Engineer: The target is a nitrilase from leotiomyceta, possibly just one domain: MSSSSKVRVAVTQAEPVWLDLAGAVKKTCDLIQEAAQEGAQLIAFPECWIPGYPCWIWTRLVDFDLNVKYIKNSIKLNSPEMKTIQKCALENNITVSLGFSENDNDSIYIAQAMIGADGEIKTHRRR

The starting antibody Fv, numbered sequentially along each chain: VH: QVQLVQSGAEVKKPGSSVKVSCKASGGTSSMYLISWVRQAPGQGLEWMGRILMLFEVSNYAQKFQGRVTITADKSTSTAYMELSSLRSEDTAVYYCARIPLRPYHPHLQMEYWGQGTLVTVSS VL: DIQMTQSPSSVSASVGDRVTITCRASQGIDDDLAWYQQTPGKAPKLLIYAADSLYSGVPSRFSGSGSGTDFTLTISSLQPEDFATYYCQQDYGEPDTFGPGTKVDIK

Here is the predicted structure of the unmutated complex.
């Protein structure tokens, strides 16, 4: 089997930084850098990695402040936070598959983006 | 490997309050509920309320609303249940139980239980 | 509140017997039902969740079935360690409510 045709992929097993957009961006960039230093060409983050999947929707907990916190920590596609992640991908020459909760004018979407090693968003989709 | 260790047995007078602790250890996720369930001598199980540990958000059975307060200290992974205005019928073993939360898993089964705390209310 | 009932209240059985315990909800609860085992002096232990899903580490002689209002716990071949009280519990609506329990005693 030829090793020249292989793509080295990292898949994170880490816990997200729950409801903390700034902390989540920092951890994302730390993991991007770590994966690149270990020779990965692609790193993948799971669904709703930023700011964590809202597992509490199954609990019948009604909490206005928690819902507001979720919205405020969901990432906007055109934002300094997203640009920071794009810059991390560029600086580490690694492709990033990012699952996130997207904030678009306070509407929340389950979203995914592929960020190329050139720092450019190659694909973006919502559910 | 998840463990829940509760505080020791207590004897209380009617009209007083009791606060039971439940220290959680182990597990790979910080996303879980702690529920409180009591069992009077020779009786069945009665749900009192629960707390989402990570965000310290709680809710209570209506029967206990106004008498029960469930809190957490997430720095020590410890939940607390305080029951006020105690009566003799509050004599029971008080259990804490852990409910892990997972994406796309809509069930709230109590997977791990503390050893129980006997609270006796007598004059 | 959703009322949970269990039948029978107790059963005497021998090692090797098949034991069937039923649980009924006062309204539809889909499959939001769990079964617990409790031996005297100990905390309850989860056996079955989501009506029919066996919890990790629970012996395969335990099985659950049902949906809606009528549910069954079956022990296919009773073992000495199975003499205990069994509780059903719904998590469909608050407050979570338990059945009154079914005691399984040695004959």
């Amino acid at each position: 089997m030829s090793s020249s045709s292989k793509v080295r992929v990292a898949v994170t097993q880490a816990e997200p930084v729950w409801l903390d957009l700034a902390g989540a961006v920092k951890k994302t960039c730390d993991l991007i850098q770590e994966a690149a230093q270990e020779g990965a060409q692609l790193i993948a983050f799971p669904e709703c990695w930023i700011p964590g999947y809202p597992c509490w929707i199954w609990t019948r907990l009604v909490d206005f402040d928690l819902n507001v916190k979720y919205i405020k920590n969901s990432i906007k596609l055109n934002s300094p936070e997203m640009k920071t992640i794009q810059k991390c991908a560029l600086e580490n020459n690694i492709t990033v598959s990012l699952g996130f909760s997207e904030n678009d004018n306070d509407s929340i979407y389950i979203a995914q983006a592929m960020i190329g090693a050139d720092g450019e968003i190659k694909t973006h989709r919502r559910r | 490997q998840v463990q829940l260790v509760q505080s020791g047995a207590e004897v209380k007078k009617p009209g007083s309050s009791v606060k039971v602790s439940c220290k959680a250890s182990g597990g790979t996720s910080s996303m879980y509920l702690i529920s409180w369930v009591r069992q009077a001598p020779g009786q069945g199980l009665e749900w009192m309320g629960r707390i989402l540990m990570l965000f310290e958000v709680s809710n209570y059975a209506q029967k206990f609303q106004g008498r029960v307060t469930i809190t957490a200290d997430k720095s020590t992974s410890t939940a607390y249940m305080e029951l006020s205005s105690l009566r003799s019928e509050d004599t029971a073993v008080y259990y804490c139980a852990r409910i892990p939360l997972r994406p796309y898993h809509p069930h709230l089964q109590m997977e791990y239980w503390g050893q129980g705390t006997l609270v006796t209310v007598s004059s | 509140d959703i009322q949970m009932t269990q039948s029978p209240s107790s059963v005497s059985a021998s090692v090797g017997d098949r034991v069937t315990i039923t649980c009924r909800a006062s309204q539809g609860i889909d499959d939001d039902l769990a079964w617990y085992q409790q031996t005297p002096g100990k905390a309850p232990k989860l056996l079955i969740y989501a009506a029919d899903s066996l919890y990790s580490g629970v012996p395969s002689r335990f099985s659950g079935s049902g949906s809606g209002t009528d549910f069954t716990l079956t022990i296919s071949s009773l073992q000495p360690e199975d003499f205990a009280t069994y509780y059903c519990q719904q998590d469909y609506g608050e407050p979570d409510t338990f059945g009154p329990g079914t005691k399984v005693d040695i004959k």

Analyst: Nothing here has been made or measured; all structures and binding effects are predictions.

Engineer: The first variant has tyrosine in place of heavy-chain Phe55, which packs against target Leu19, Trp56 and Leu66, and glycine in place of heavy-chain Ser58, which grazes target Leu61. Should I expect binding to change?

Analyst: Yes, for the worse, by prediction. Tyrosine keeps those contacts, but heavy-chain Met31 loses target Trp56. A hydroxyl may suit this greasy patch poorly, or glycine may loosen the loop.

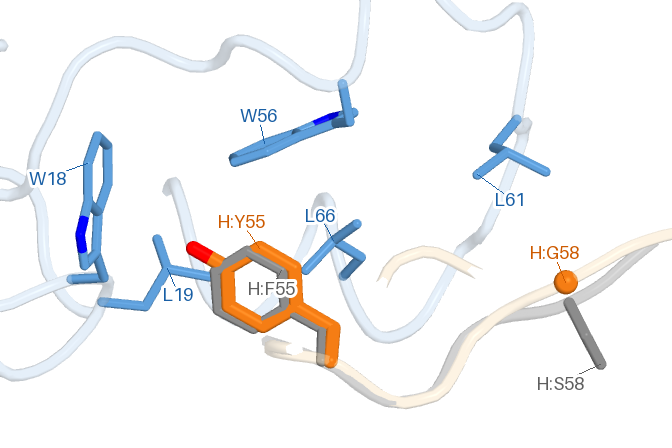
Heavy-chain Phe55 to tyrosine and Ser58 to glycine near target Leu19, Trp56, Leu61 and Leu66, with old side chains gray, new ones orange and target residues blue. These views use one predicted model apiece and draw its polar contacts as dashes; a bond that most other predictions lack is treated as absent in the text.

Engineer: Would heavy-chain lysine in place of Met31, tyrosine in place of Phe55 and isoleucine in place of Tyr104 strengthen the grip? Met31 touches target Trp18, Cys55 and Trp56; Tyr104 hydrogen-bonds to target Glu47 and lies against Tyr53.

Analyst: No, the predicted grip is far weaker. No reliable pose emerges, so the cause is uncertain, though burying lysine among hydrophobic residues could be costly.

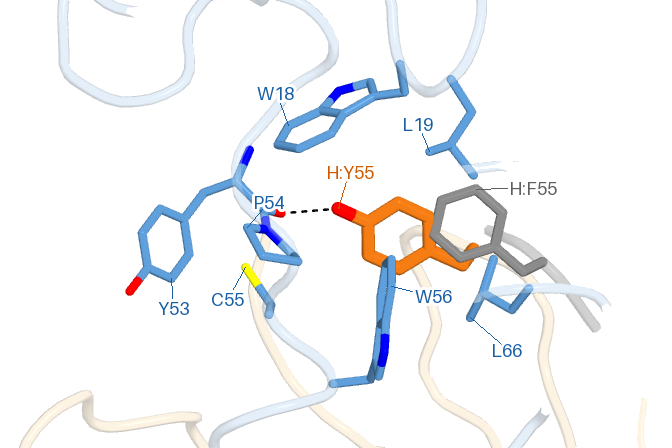
Heavy-chain Phe55 to tyrosine, with target Trp18, Leu19, Trp56 and Leu66.

Engineer: Summarise the consequence of heavy-chain threonine in place of Ser29, which brushes target Glu15, with aspartate in place of Tyr104, target Glu47's partner.

Analyst: Essentially unaltered predicted binding. Threonine still brushes Glu15, while aspartate makes no lasting contact. A new backbone hydrogen bond from heavy-chain Arg102 to target Trp58 may compensate.

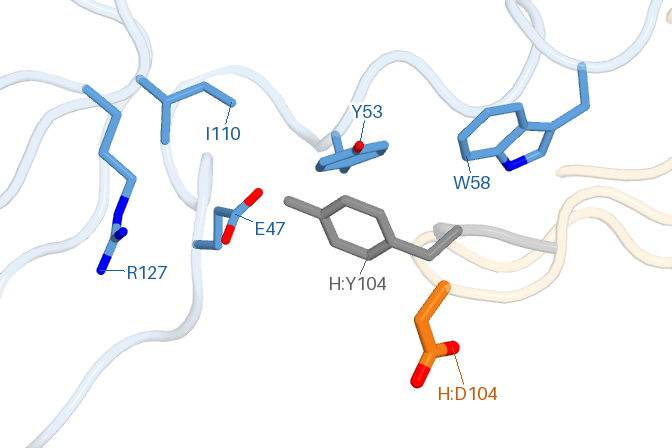
Heavy-chain Tyr104 to aspartate, with target Glu47, Tyr53 and Trp58.

Engineer: Next come heavy-chain phenylalanine in place of Leu54, histidine in place of Ser58 and lysine in place of Asn59. Leu54 rests on target Trp18, the others by target Leu61. My colleague expects poorer binding than the best design so far. True?

Analyst: No, modelled binding is comparable. All three keep their partners. Heavy-chain Leu101 gains target Trp56, but heavy-chain Arg50 sits near the like-charged target Arg60, so gains and costs may cancel.

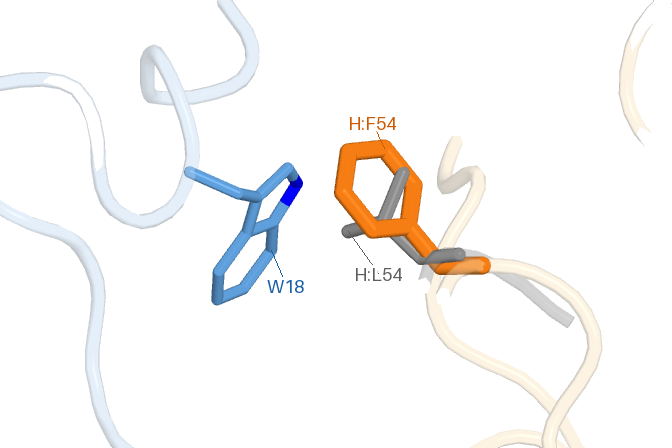
Heavy-chain Leu54 to phenylalanine, beside target Trp18.

Engineer: Before I order histidine in place of heavy-chain Met31 and tryptophan in place of light-chain Tyr92, do they hurt? Met31 nestles against target Trp18, Cys55 and Trp56; Tyr92 makes a backbone hydrogen bond with target Arg60.

Analyst: Yes, predicted binding suffers badly, and the pose becomes uncertain. Both polar replacements for Met31 accompany large losses, suggesting a hydrophobic preference, though neither comes alone.

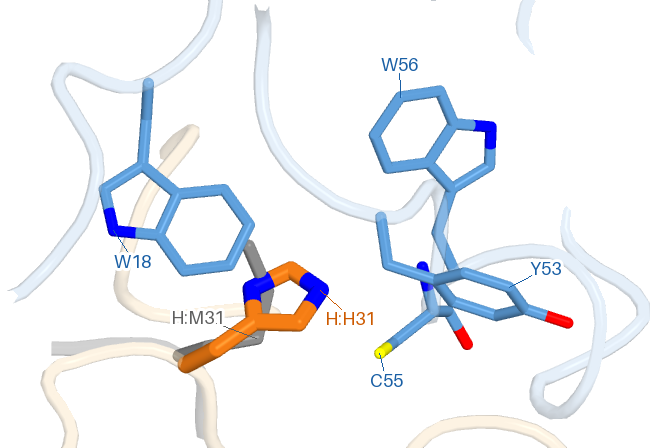
Heavy-chain Met31 to histidine, with target Trp18, Cys55 and Trp56.

Engineer: Do heavy-chain proline in place of Leu33, glycine in place of Phe55 and isoleucine in place of Leu108 strengthen or weaken the complex? Both leucines touch target Thr59, Leu108 also Trp58, and Phe55 covers the target's Leu19 patch.

Analyst: They greatly weaken the modelled complex, leaving no trustworthy pose. Glycine removes a hydrophobic ring and proline may distort the backbone, but I cannot separate the effects.

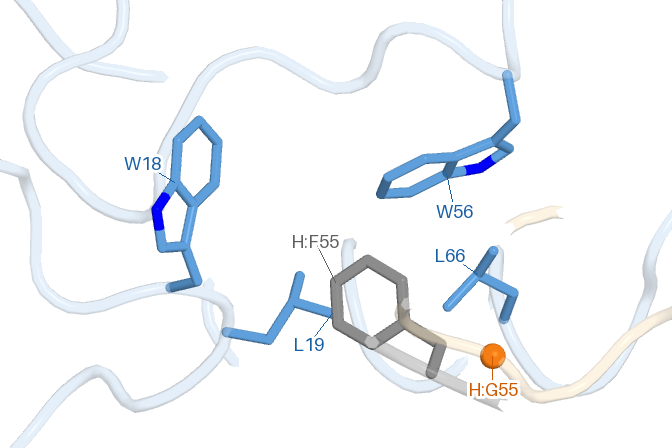
Heavy-chain Phe55 to glycine, with target Leu19, Trp56 and Leu66.

Engineer: Take histidine in place of heavy-chain Tyr104, with light-chain aspartate in place of Tyr92 and tyrosine in place of Glu94. Tyr104 meets target Glu47 and Tyr53, Tyr92 bonds to target Arg60, and Glu94 grazes target Thr59 and Arg60. Should I expect a change?

Analyst: Yes, a predicted change for the better, making this the best design so far. Histidine preserves the hydrogen bond and packing, Asp92 keeps the backbone bond, and Tyr94 only skims Arg60. Aspartate's charge plausibly complements that arginine, but no mutation earns individual credit.

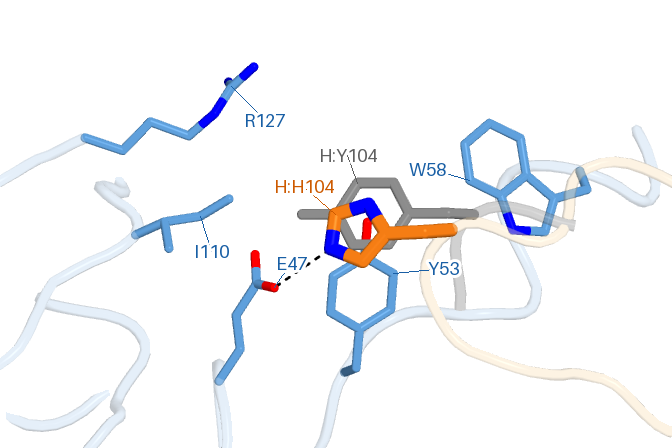
Heavy-chain Tyr104 to histidine, with target Glu47 and Tyr53.

Engineer: Building on that, would heavy-chain phenylalanine in place of Leu33, tyrosine in place of Leu101 and lysine in place of Pro106 tighten the grip? Both leucines contact target Thr59, Leu101 also Cys55, and Pro106 sits on target Trp58.

Analyst: No, the computed grip weakens. Lysine stays on Trp58, Phe33 adds target Cys55 and Trp56, and Tyr101 reaches target Trp18 and Tyr53. However, heavy-chain Met31 and Phe55 lose Trp56, so the larger rings may crowd out useful neighbours.

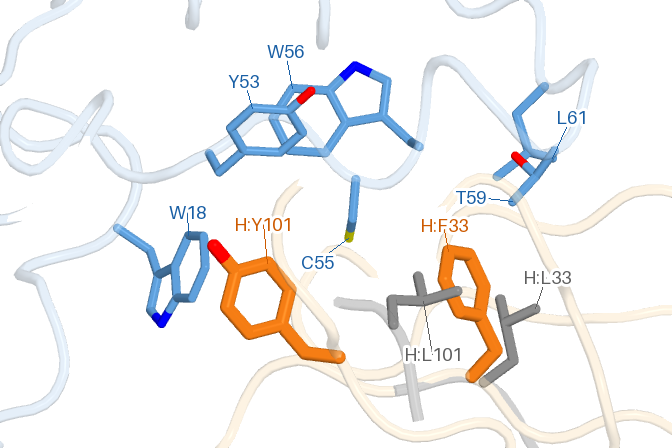
Heavy-chain Leu101 to tyrosine and Leu33 to phenylalanine, with target Trp18, Tyr53, Cys55, Trp56 and Thr59.

Engineer: Summarise the effect of heavy-chain glutamine in place of Leu33, isoleucine in place of Leu54 and leucine in place of Pro103. The originals touch target Thr59, Trp18, and Tyr53 with Cys55, respectively.

Analyst: Reduced predicted binding. Isoleucine keeps Trp18, but glutamine hardly reaches Thr59, Leu103 loses Cys55, and heavy-chain His104 slips off Tyr53. The packing seems to loosen overall.

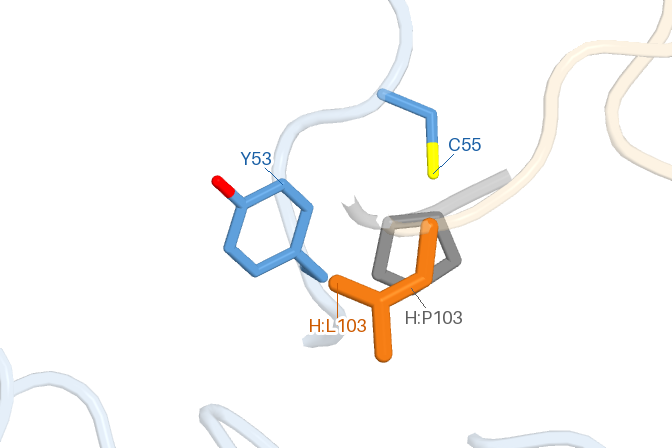
Heavy-chain Pro103 to leucine, with target Tyr53 and Cys55.

Engineer: My colleague thinks heavy-chain lysine in place of Arg50 and glycine in place of Phe55 bind more poorly. Arg50 hydrogen-bonds to target Thr59's backbone; Phe55 lies on target Leu19, Trp56 and Leu66. Your opinion?

Analyst: The predictions agree with your colleague. Lysine trades the bond for packing against target Leu61, and glycine loses contact. Heavy-chain Leu54 picks up Leu19 and Trp56, apparently without making up the loss.

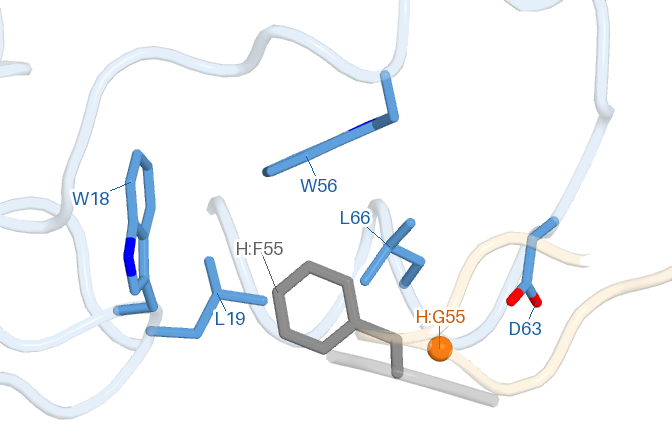
Heavy-chain Phe55 to glycine, with target Trp18, Leu19, Trp56 and Leu66.

Engineer: Before I order heavy-chain phenylalanine in place of Leu54, on target Trp18, and methionine in place of Val57, against target Leu61 and Asp63, do they hurt?

Analyst: No, they are predicted to help, giving a new best design so far. Both keep their partners; heavy-chain Leu101 gains target Trp56 while heavy-chain Pro103 loses target Cys55. Larger hydrophobic side chains may fit more snugly, although Phe54 also appears in an earlier neutral variant, so it may not be the cause.

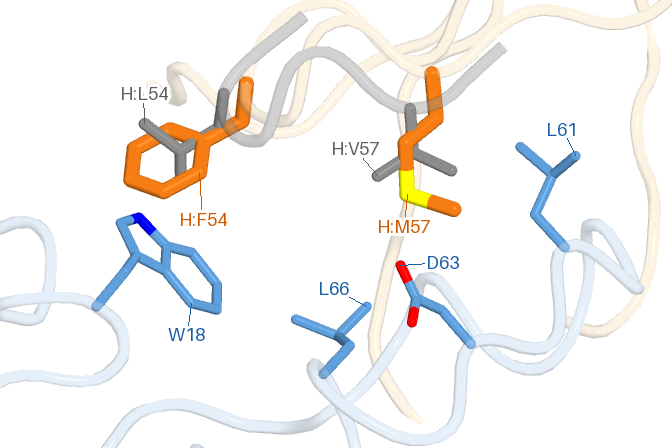
Heavy-chain Val57 to methionine and Leu54 to phenylalanine, with target Trp18, Leu61 and Asp63.

Engineer: From there, do heavy-chain tyrosine in place of Ser30 and glycine in place of His104 strengthen or weaken the complex? Ser30 hydrogen-bonds to target Glu15; His104 engages target Glu47 and Tyr53.

Analyst: They weaken it sharply in the predictions. Tyr30 packs against Glu15 but keeps only the backbone bond, while glycine loses Glu47 and scarcely touches Tyr53. Losing polar contacts at both sites may be the cause.

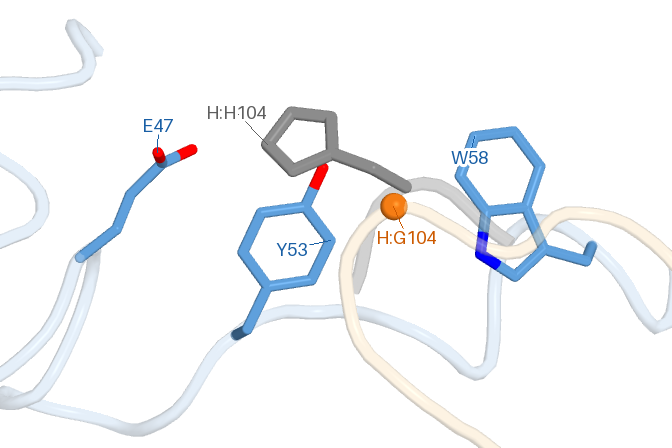
Heavy-chain His104 to glycine, with target Glu47, Tyr53 and Trp58.

Engineer: Should I expect tryptophan in place of light-chain Tyr94, which just skims target Arg60, to change binding?

Analyst: No, expect it to stay intact. Tryptophan makes no persistent contact, suggesting this position contributes little.

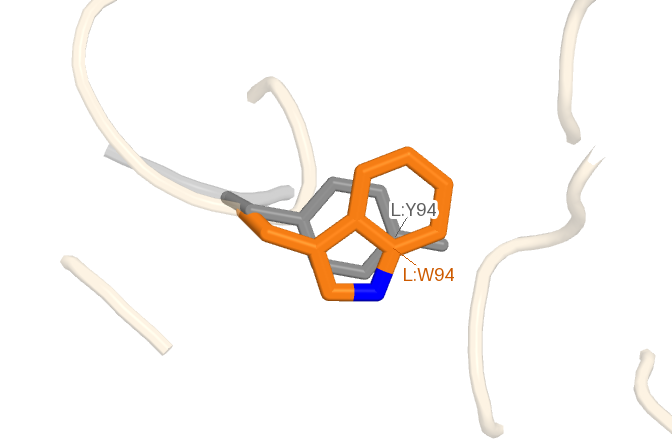
Light-chain Tyr94 to tryptophan, with no target residue near enough to draw.

Engineer: Would valine in place of heavy-chain His104, partner to target Glu47 and Tyr53, strengthen the grip?

Analyst: No, the predicted grip weakens. Valine cannot form the Glu47 bond and only brushes target Tyr53 and Trp58. Histidine's contacts probably matter here, though the earlier aspartate variant gives up the same ones without a net cost.

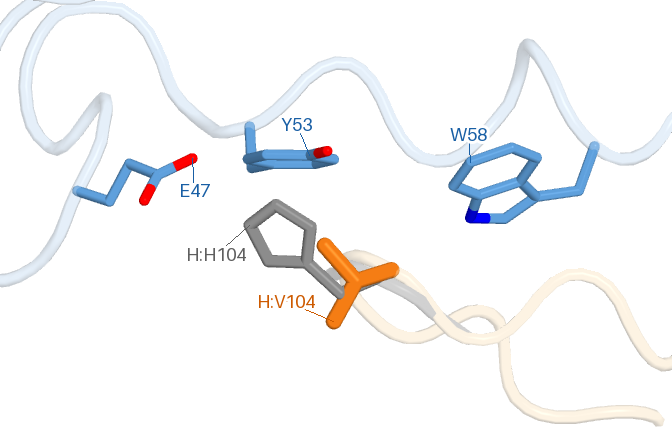
Heavy-chain His104 to valine, with target Glu47, Tyr53 and Trp58.

Engineer: Summarise the consequence of proline in place of heavy-chain Ser58, which now has no stable target contact.

Analyst: Enhanced predicted binding, so this mutation is kept. Proline makes no stable contact either, so contacts don't explain the gain. It may stiffen the loop carrying heavy-chain Phe54 and Phe55.

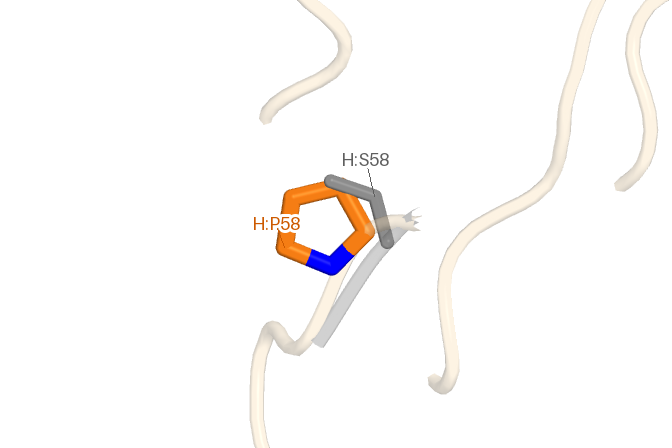
Heavy-chain Ser58 to proline, with no target residue near enough to draw.

Engineer: Which design is best overall?

Analyst: That last variant, with heavy-chain Phe54, Met57, Pro58 and His104 and light-chain Asp92 and Tyr94. It has a confident modelled interface and is predicted to bind far better than the start: VH: QVQLVQSGAEVKKPGSSVKVSCKASGGTSSMYLISWVRQAPGQGLEWMGRILMFFEMPNYAQKFQGRVTITADKSTSTAYMELSSLRSEDTAVYYCARIPLRPHHPHLQMEYWGQGTLVTVSS VL: DIQMTQSPSSVSASVGDRVTITCRASQGIDDDLAWYQQTPGKAPKLLIYAADSLYSGVPSRFSGSGSGTDFTLTISSLQPEDFATYYCQQDDGYPDTFGPGTKVDIK

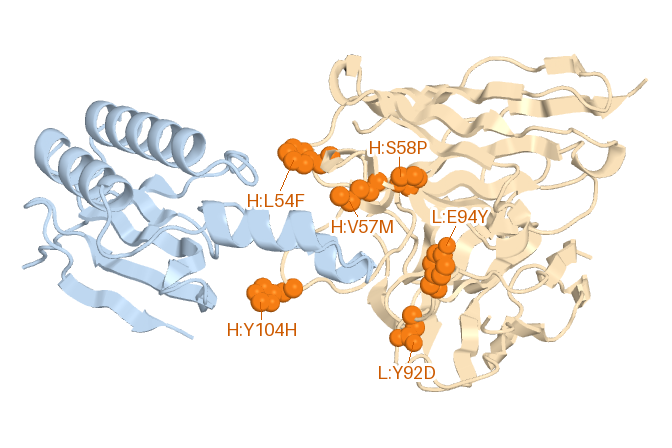
The final complex, target pale blue and binder pale orange, with side chains that differ from the start as orange spheres.

Engineer: What does this target want from a binder?

Analyst: The predictions favor hydrophobic cover for target Trp18, Leu19, Cys55, Trp56 and Leu66, supplied by heavy-chain Met31, Phe54, Phe55 and Leu101. Heavy-chain Leu33 meets target Thr59, Pro103 meets Tyr53, and Pro106 and Leu108 meet Trp58, while proline at heavy-chain 58 seems to help indirectly.

They also favor well-placed polar partners: heavy-chain Ser30 for target Glu15, a hydrogen-bonding ring at heavy-chain 104 for Glu47 and Tyr53, and heavy-chain Arg50 for Thr59's backbone. Light-chain Asp92 forms a salt bridge with target Arg60 in the final model.

The clearest thing to avoid is valine in place of heavy-chain His104. Judging only from combined mutations, the predictions also disfavor polar residues at heavy-chain 31, glycine or tyrosine at 55, glycine at 104, and bulky rings at 33 and 101 together.